# Substitutions in a minibinder against a Maf-like protein

The target was a Maf-like protein from Mesangiospermae.

Target sequence: MRNNGMMKEIVDSQETTLLITADQVVIHDGVIREKPTTPEEARKFIQGYSQSHAATIGSVLVTNVKTGTRREGWDKSEVYFHKIPNEVVESLIEEGNVFYVAGGLLVEHPLTSPLVEAIVSHILTCSRSRSVQLIA

Starting binder sequence: ESYPYVPTVTLPNGIRIIILANNANIKRVLRFTVDDEDPDYEYELEITIRVDKDGMEVEVKQKRVKKQ

All structures and effects on binding described here came from computational prediction, not from laboratory measurement.

## The binder's second and third strands

Design 1 introduced I17V+I26V+V29Y into the starting binder, the initial working design, and predicted affinity decreased. On the binder's third strand, V29 had rested against target I135, whereas the tyrosine only grazed target Q133. V17, on the second strand, reached target I20 as well as L18, and V26 remained marginal. The binder shifted, and its I19 and R28 lost nonpolar contacts, perhaps because the ring fitted poorly.

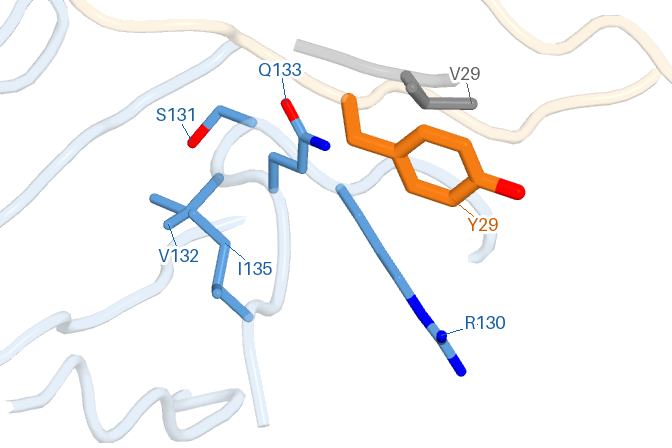
V29Y near target V132, Q133 and I135, with the old side chain in gray, the new one in orange and target residues in blue. Only one of the repeated predictions is pictured each time, with dashes for its possible hydrogen bonds; the text follows the consensus of the predictions, so the two can differ.

Predicted affinity decreased with I15F+V29I+I49V in design 2. Binder I15 had contacted target L18, V29 had met target I135, and I49 had brushed target I20. All three stayed hydrophobic, yet the model could not place the binder reliably, suggesting that size and shape mattered too.

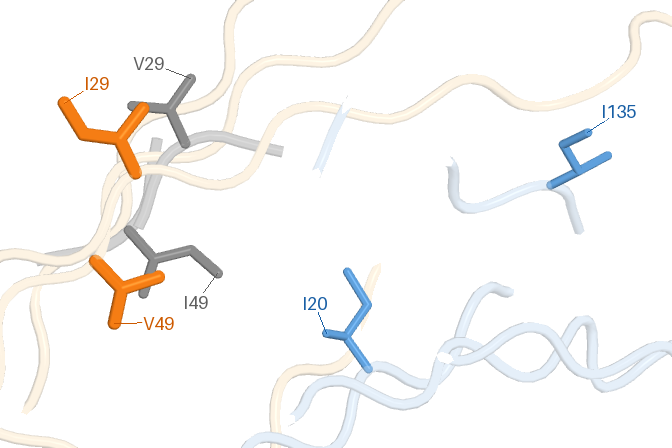
V29I and I49V with target I20 and I135.

Design 3, I19M+N23M+E42Q, also decreased predicted affinity. In the loop between the two strands, binder N23 had hydrogen-bonded to the backbone of target Q24 and A102. Methionine, lacking an amide, only skimmed target A22 and V101, a plausible cost. M19 kept the contact with target I20, and position 42 had no lasting target contact with either residue.

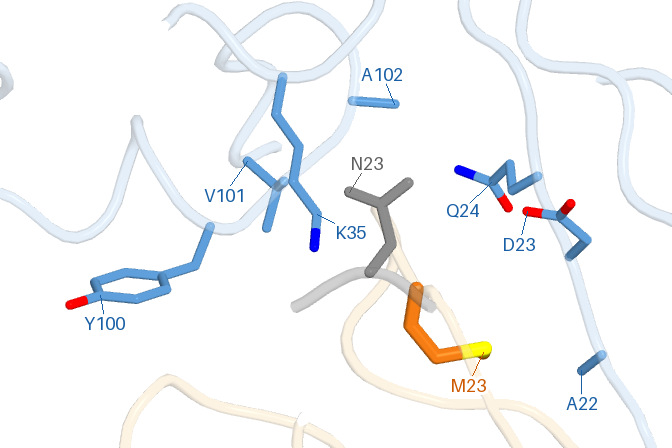
N23M among target A22, Q24, V101 and A102.

With I19R+L30F+E42L, design 4 showed a large decrease in predicted affinity and no dependable binding geometry. Binder I19 and L30 had both lain against target I20, with L30 also reaching V60. A charge or a rigid ring may have suited this hydrophobic patch poorly. E42 had made no consistent contact.

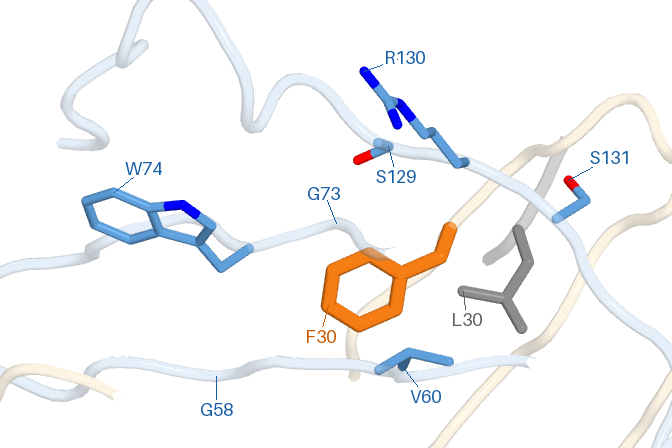
L30F near target G58, V60 and W74.

## The strand pairing along target T16 to A22

Design 5 carried I15L+I18Q+A24R, and predicted affinity decreased. Binder I18 had paired its backbone with target L18 and I20 while its side chain covered T17 and L19. Glutamine is more polar and less inclined to form strands, which may have hurt. Binder I15 had met target L18, and A24 had bonded to the backbone of target Y100, but the new complex was too uncertain to follow these contacts.

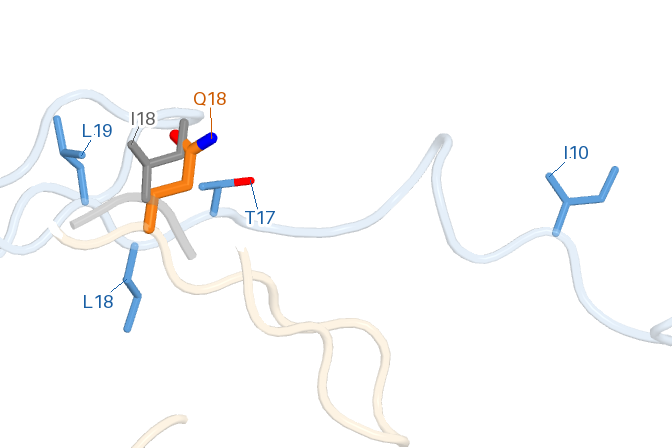
I18Q beside target T17, L18 and L19.

A large decrease in predicted affinity followed I17M+L20E+K53N in design 6. Binder L20 had continued the pairing at target I20 and A22, with its side chain against L19, probably an unfavorable neighbor for a carboxylate. Binder I17 had touched target L18, and K53 had leaned on target N97 and Y100. No reliable complex emerged to separate these effects.

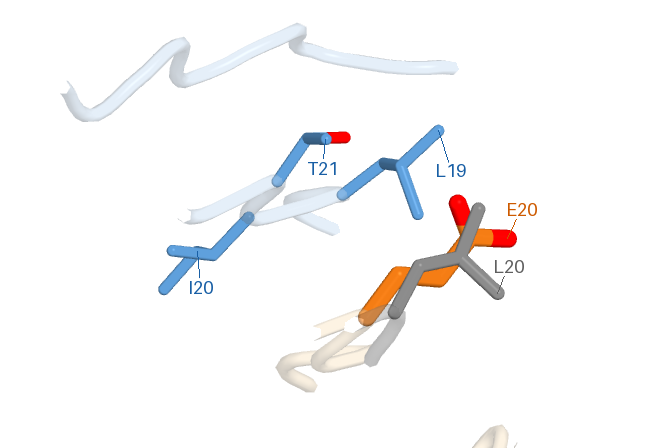
L20E beside target L19, I20 and T21.

In design 7, I17F+I18T+I19L decreased predicted affinity sharply and left the binder's placement unresolved. The three isoleucines had covered target T17 through I20. Altering their bulk, polarity and branching together may have disturbed the fit of the paired strand.

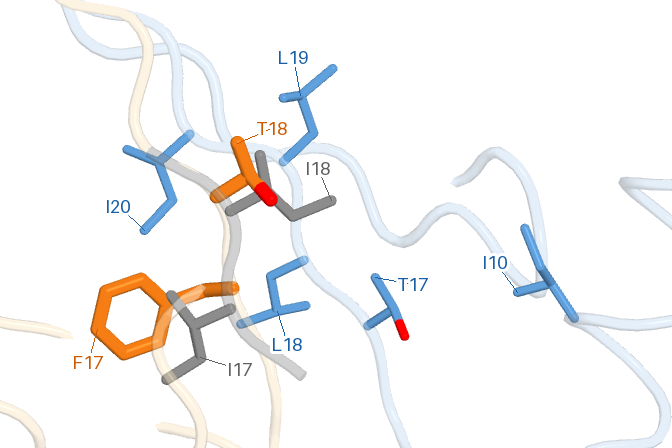
I18T and I17F along target T17 to I20.

For design 8, I18R+L20I+I47M, predicted affinity decreased. Binder positions 18 and 20 kept their backbone bonds, and M47, on the fourth strand, made fuller contact with target I20. However, R18 no longer covered target L19, and binder I19 and V29 lost their contacts with target I20 and I135. Backbone pairing alone seemed insufficient.

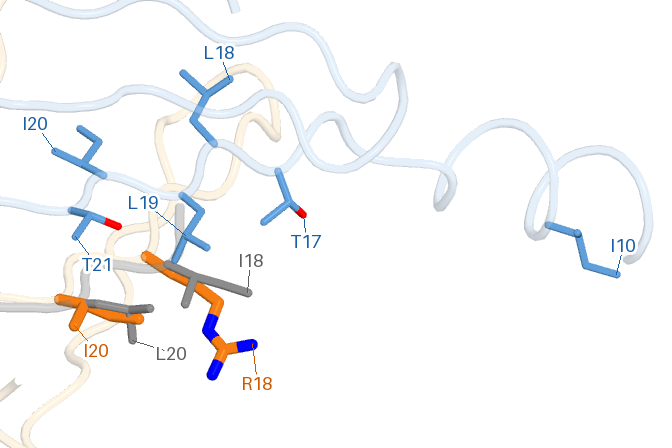
I18R and L20I along target T17 to T21.

## Polar contacts around the hydrophobic patch

Design 9 combined R16Y+K27R+F32Y, with a large decrease in predicted affinity and no trustworthy placement. Binder R16 had formed a salt bridge with target E15, which tyrosine could not reproduce. F32 had sat against target L18 and V62, where an added hydroxyl may have lacked a partner. K27R preserved the charge that had paired with target E108.

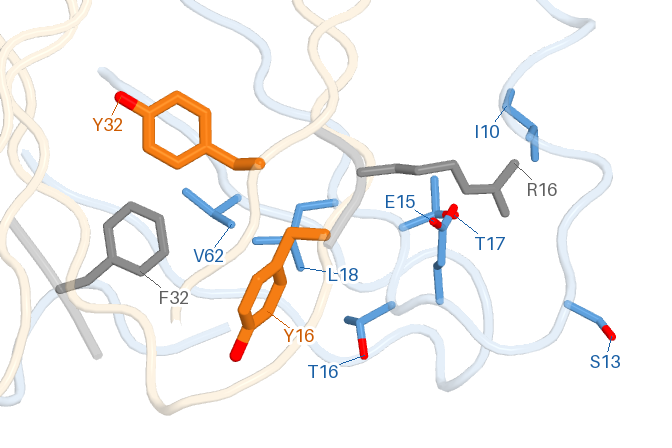
R16Y and F32Y with target S13, E15, T17, L18 and V62.

Predicted affinity decreased steeply for I18H+I19L+R28Q, design 10. Binder R28 had hydrogen-bonded to target Q24, touched V60 and formed a salt bridge with D75. Glutamine removed that charge, while the other substitutions reshaped the side chains that had met target L19 and I20. With the geometry undetermined, any of them could have been responsible.

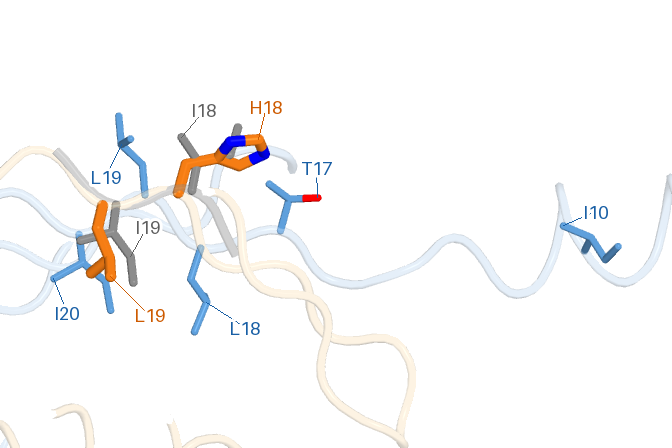
I18H and I19L along target T17 to I20.

Design 11, I19L+K27D+E42M, decreased predicted affinity. Binder K27 had formed a salt bridge with target E108, and aspartate put a negative charge beside it instead, probably causing repulsion. L19 still met target I20, and M42 made no stable contact. Hydrogen bonds around the binder's N22 to N25 were rearranged, with both gains and losses.

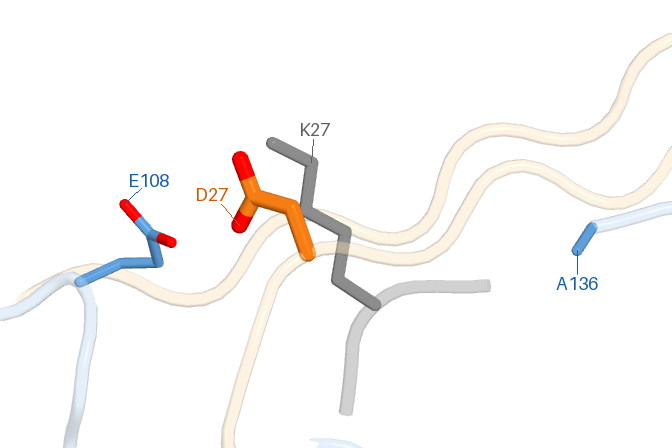
K27D near target E108 and A136.

The substitutions I17V+N22S+N25H in design 12 decreased predicted affinity as well. Binder N22 had bonded to target A22, D23 and K35, N25 had rested on target L106, and I17 had met target L18. Serine may have been too short to maintain the bond to D23, although the complex was modelled too uncertainly to tell.

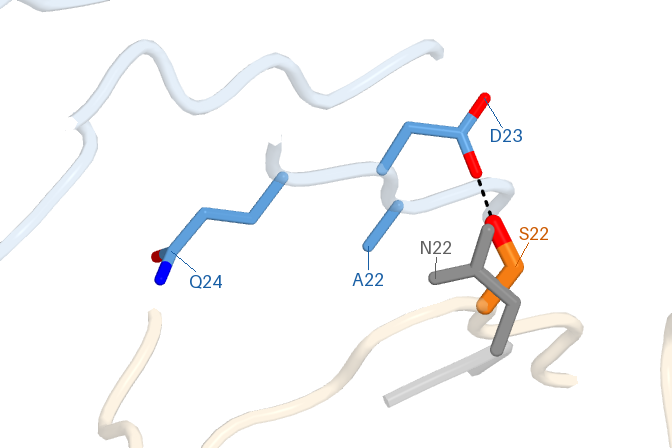
N22S beside target A22, D23 and Q24.

## The third strand and its neighbors

Design 13 made R28K+V29T+D35E, and predicted affinity increased. Binder K28 gave up the hydrogen bond to target Q24 but kept the V60 contact and the D75 salt bridge. T29, shaped much like valine, stayed against target I135 and added backbone pairing with it, while binder T33 gained a bond to target R71. Position 35 had no persistent contact before or after. Better anchoring of the third strand may explain the gain, though no substitution was tested alone. All three were carried into the working design.

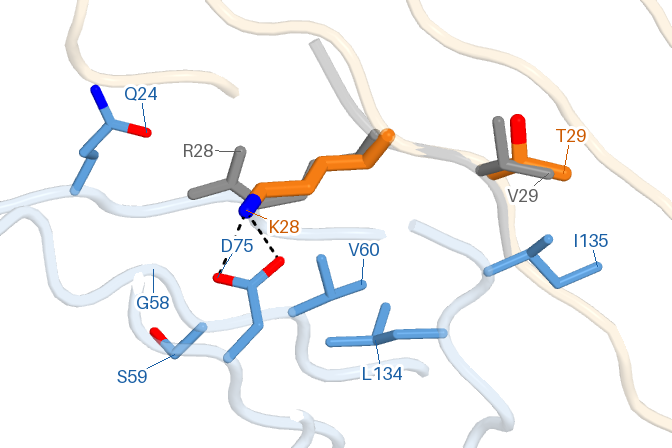
R28K and V29T with target Q24, V60, D75 and I135.

Against this new working design, I19M+I26V+L45P in design 14 produced a large decrease in predicted affinity, with no well-defined complex. Binder I19 and I26 had contacted target I20 and Q24, respectively. L45 had only brushed target L18, but it lay in the fourth strand, where proline would remove a backbone hydrogen-bond donor and could disrupt the binder's own sheet.

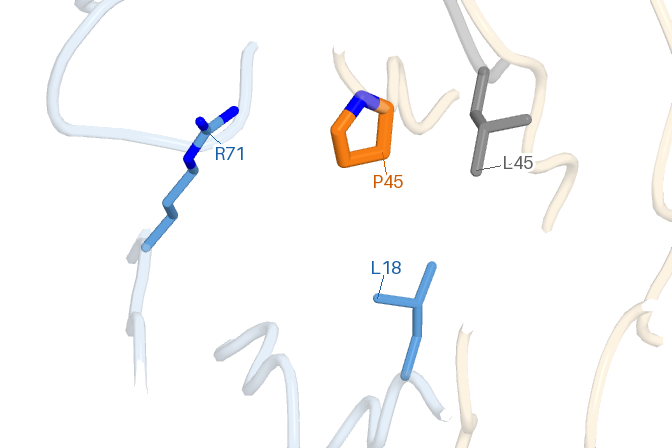
L45P near target L18 and R71, with the variant overlaid on the earlier design's pose.

Predicted affinity was essentially unchanged by I15M+R16Q+E44D in design 15, and the substitutions were not kept. Binder M15 contacted target T16 and L18 as isoleucine had. Q16 preserved the backbone pairing and added a hydrogen bond to target T17, while position 44 stayed out of steady contact. The working design's R16 no longer showed its salt bridge to target E15, which may explain why the charge seemed dispensable.

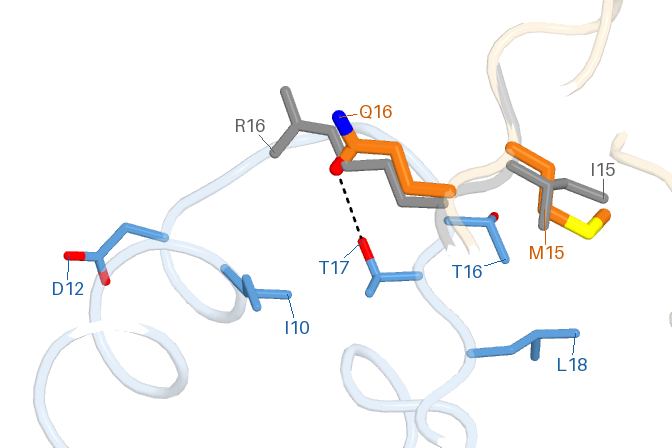
R16Q and I15M with target T16, T17 and L18.

Design 16, G14R+A21I+R31L, decreased predicted affinity markedly. Binder R14 gained hydrogen bonds to target Q14 and T16, and I21 made firmer contact with target A22. However, R31 had hydrogen-bonded to target Q133, paired with its backbone and lain against I135, and leucine kept none of this. The binder shifted and T29 lost its pairing with target I135, so loosening of the third strand probably outweighed the gains.

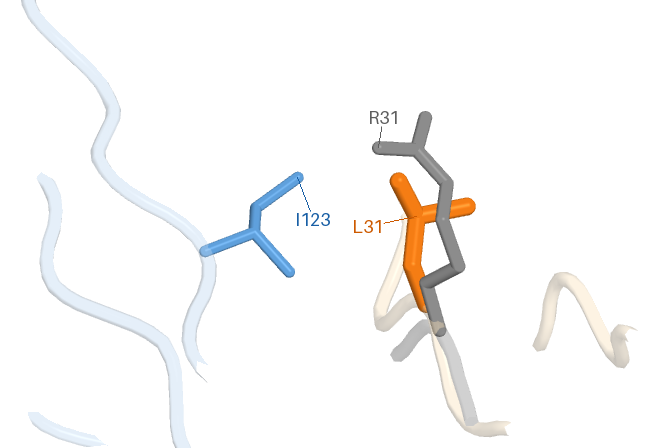
R31L near target I123, with the old binder overlaid on the new pose.

With P7V+T33P+K63E, design 17 increased predicted affinity and became the working design. Binder P33 exchanged threonine's hydrogen bonds to target R71 for a nonpolar contact with it. Positions 7 and 63, in the first and fifth strands, had no consistent target contact either way, but binder Y3 newly settled against target T21 and D23 and hydrogen-bonded to D23. An indirect repositioning of the binder's N-terminus may have helped, though the contacts did not show which substitution was responsible.

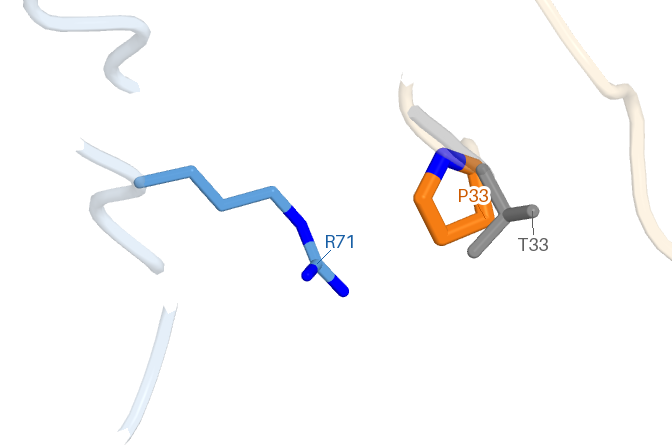
T33P beside target R71.

L20F+T29S+E35Y, in design 18, caused a large decrease in predicted affinity. Binder F20 retained leucine's backbone pairing and its contacts with target L19 and T21. S29 lost both the pairing and the side-chain contact with target I135, suggesting that threonine's methyl group and branching mattered. Y35 lost a faint contact with target T67, and binder L30 came away from target I20.

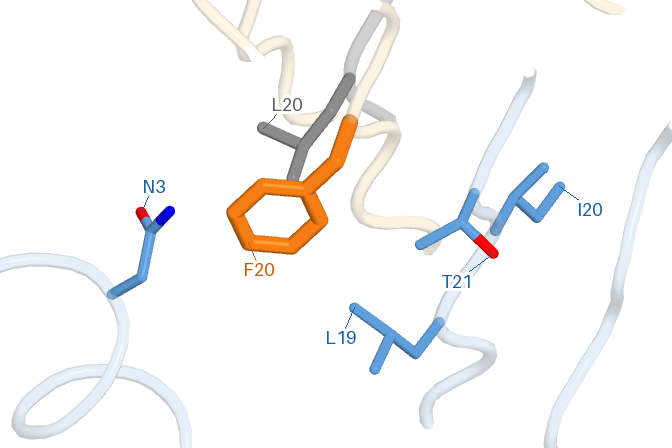
L20F beside target L19, I20 and T21.

## What the target wants from a binder

Design 17 was the best overall, carrying P7V+R28K+V29T+T33P+D35E+K63E relative to the start. Its predicted affinity was far higher than the starting binder's, and its interface was modelled with confidence.

Final binder sequence: ESYPYVVTVTLPNGIRIIILANNANIKKTLRFPVEDEDPDYEYELEITIRVDKDGMEVEVKQERVKKQ

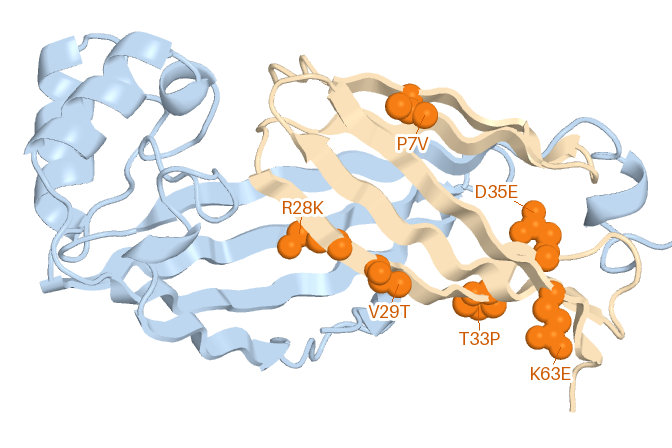
The final complex, with the target in pale blue, the binder in pale orange and side chains that differ from the start as orange spheres.

The predictions favored a binder that paired with two target strands: binder R16, I18, L20 and N22 along target T16 to A22, and binder T29 and R31 along target I135 and Q133. Hydrophobic binder residues I15, I17, I19, L30, F32 and V34 covered the patch formed by target L18, I20, V60, V62 and V132. Isoleucine at binder positions 17 to 19 was never bettered, whereas methionine at 15 and glutamine at 16 appeared tolerated.

Around that core, the predictions favored asparagines at binder positions 22 and 23 for hydrogen bonding near target Q24 and A102, a positive charge at 28 for target D75, and arginine at 31 for target Q133. A small, beta-branched residue suited position 29, with threonine in the best design, and tyrosine, isoleucine and serine there appearing only in designs with lower predicted affinity. Binder Y3, P33 and K53 added contacts with target D23, R71 and N97, respectively.

The predictions argued against polar or charged side chains at binder positions 18 to 20, added bulk at 30 or 32, a negative charge facing target E108, and proline within the fourth strand. Because every design combined substitutions, these preferences remained inferences rather than isolated effects.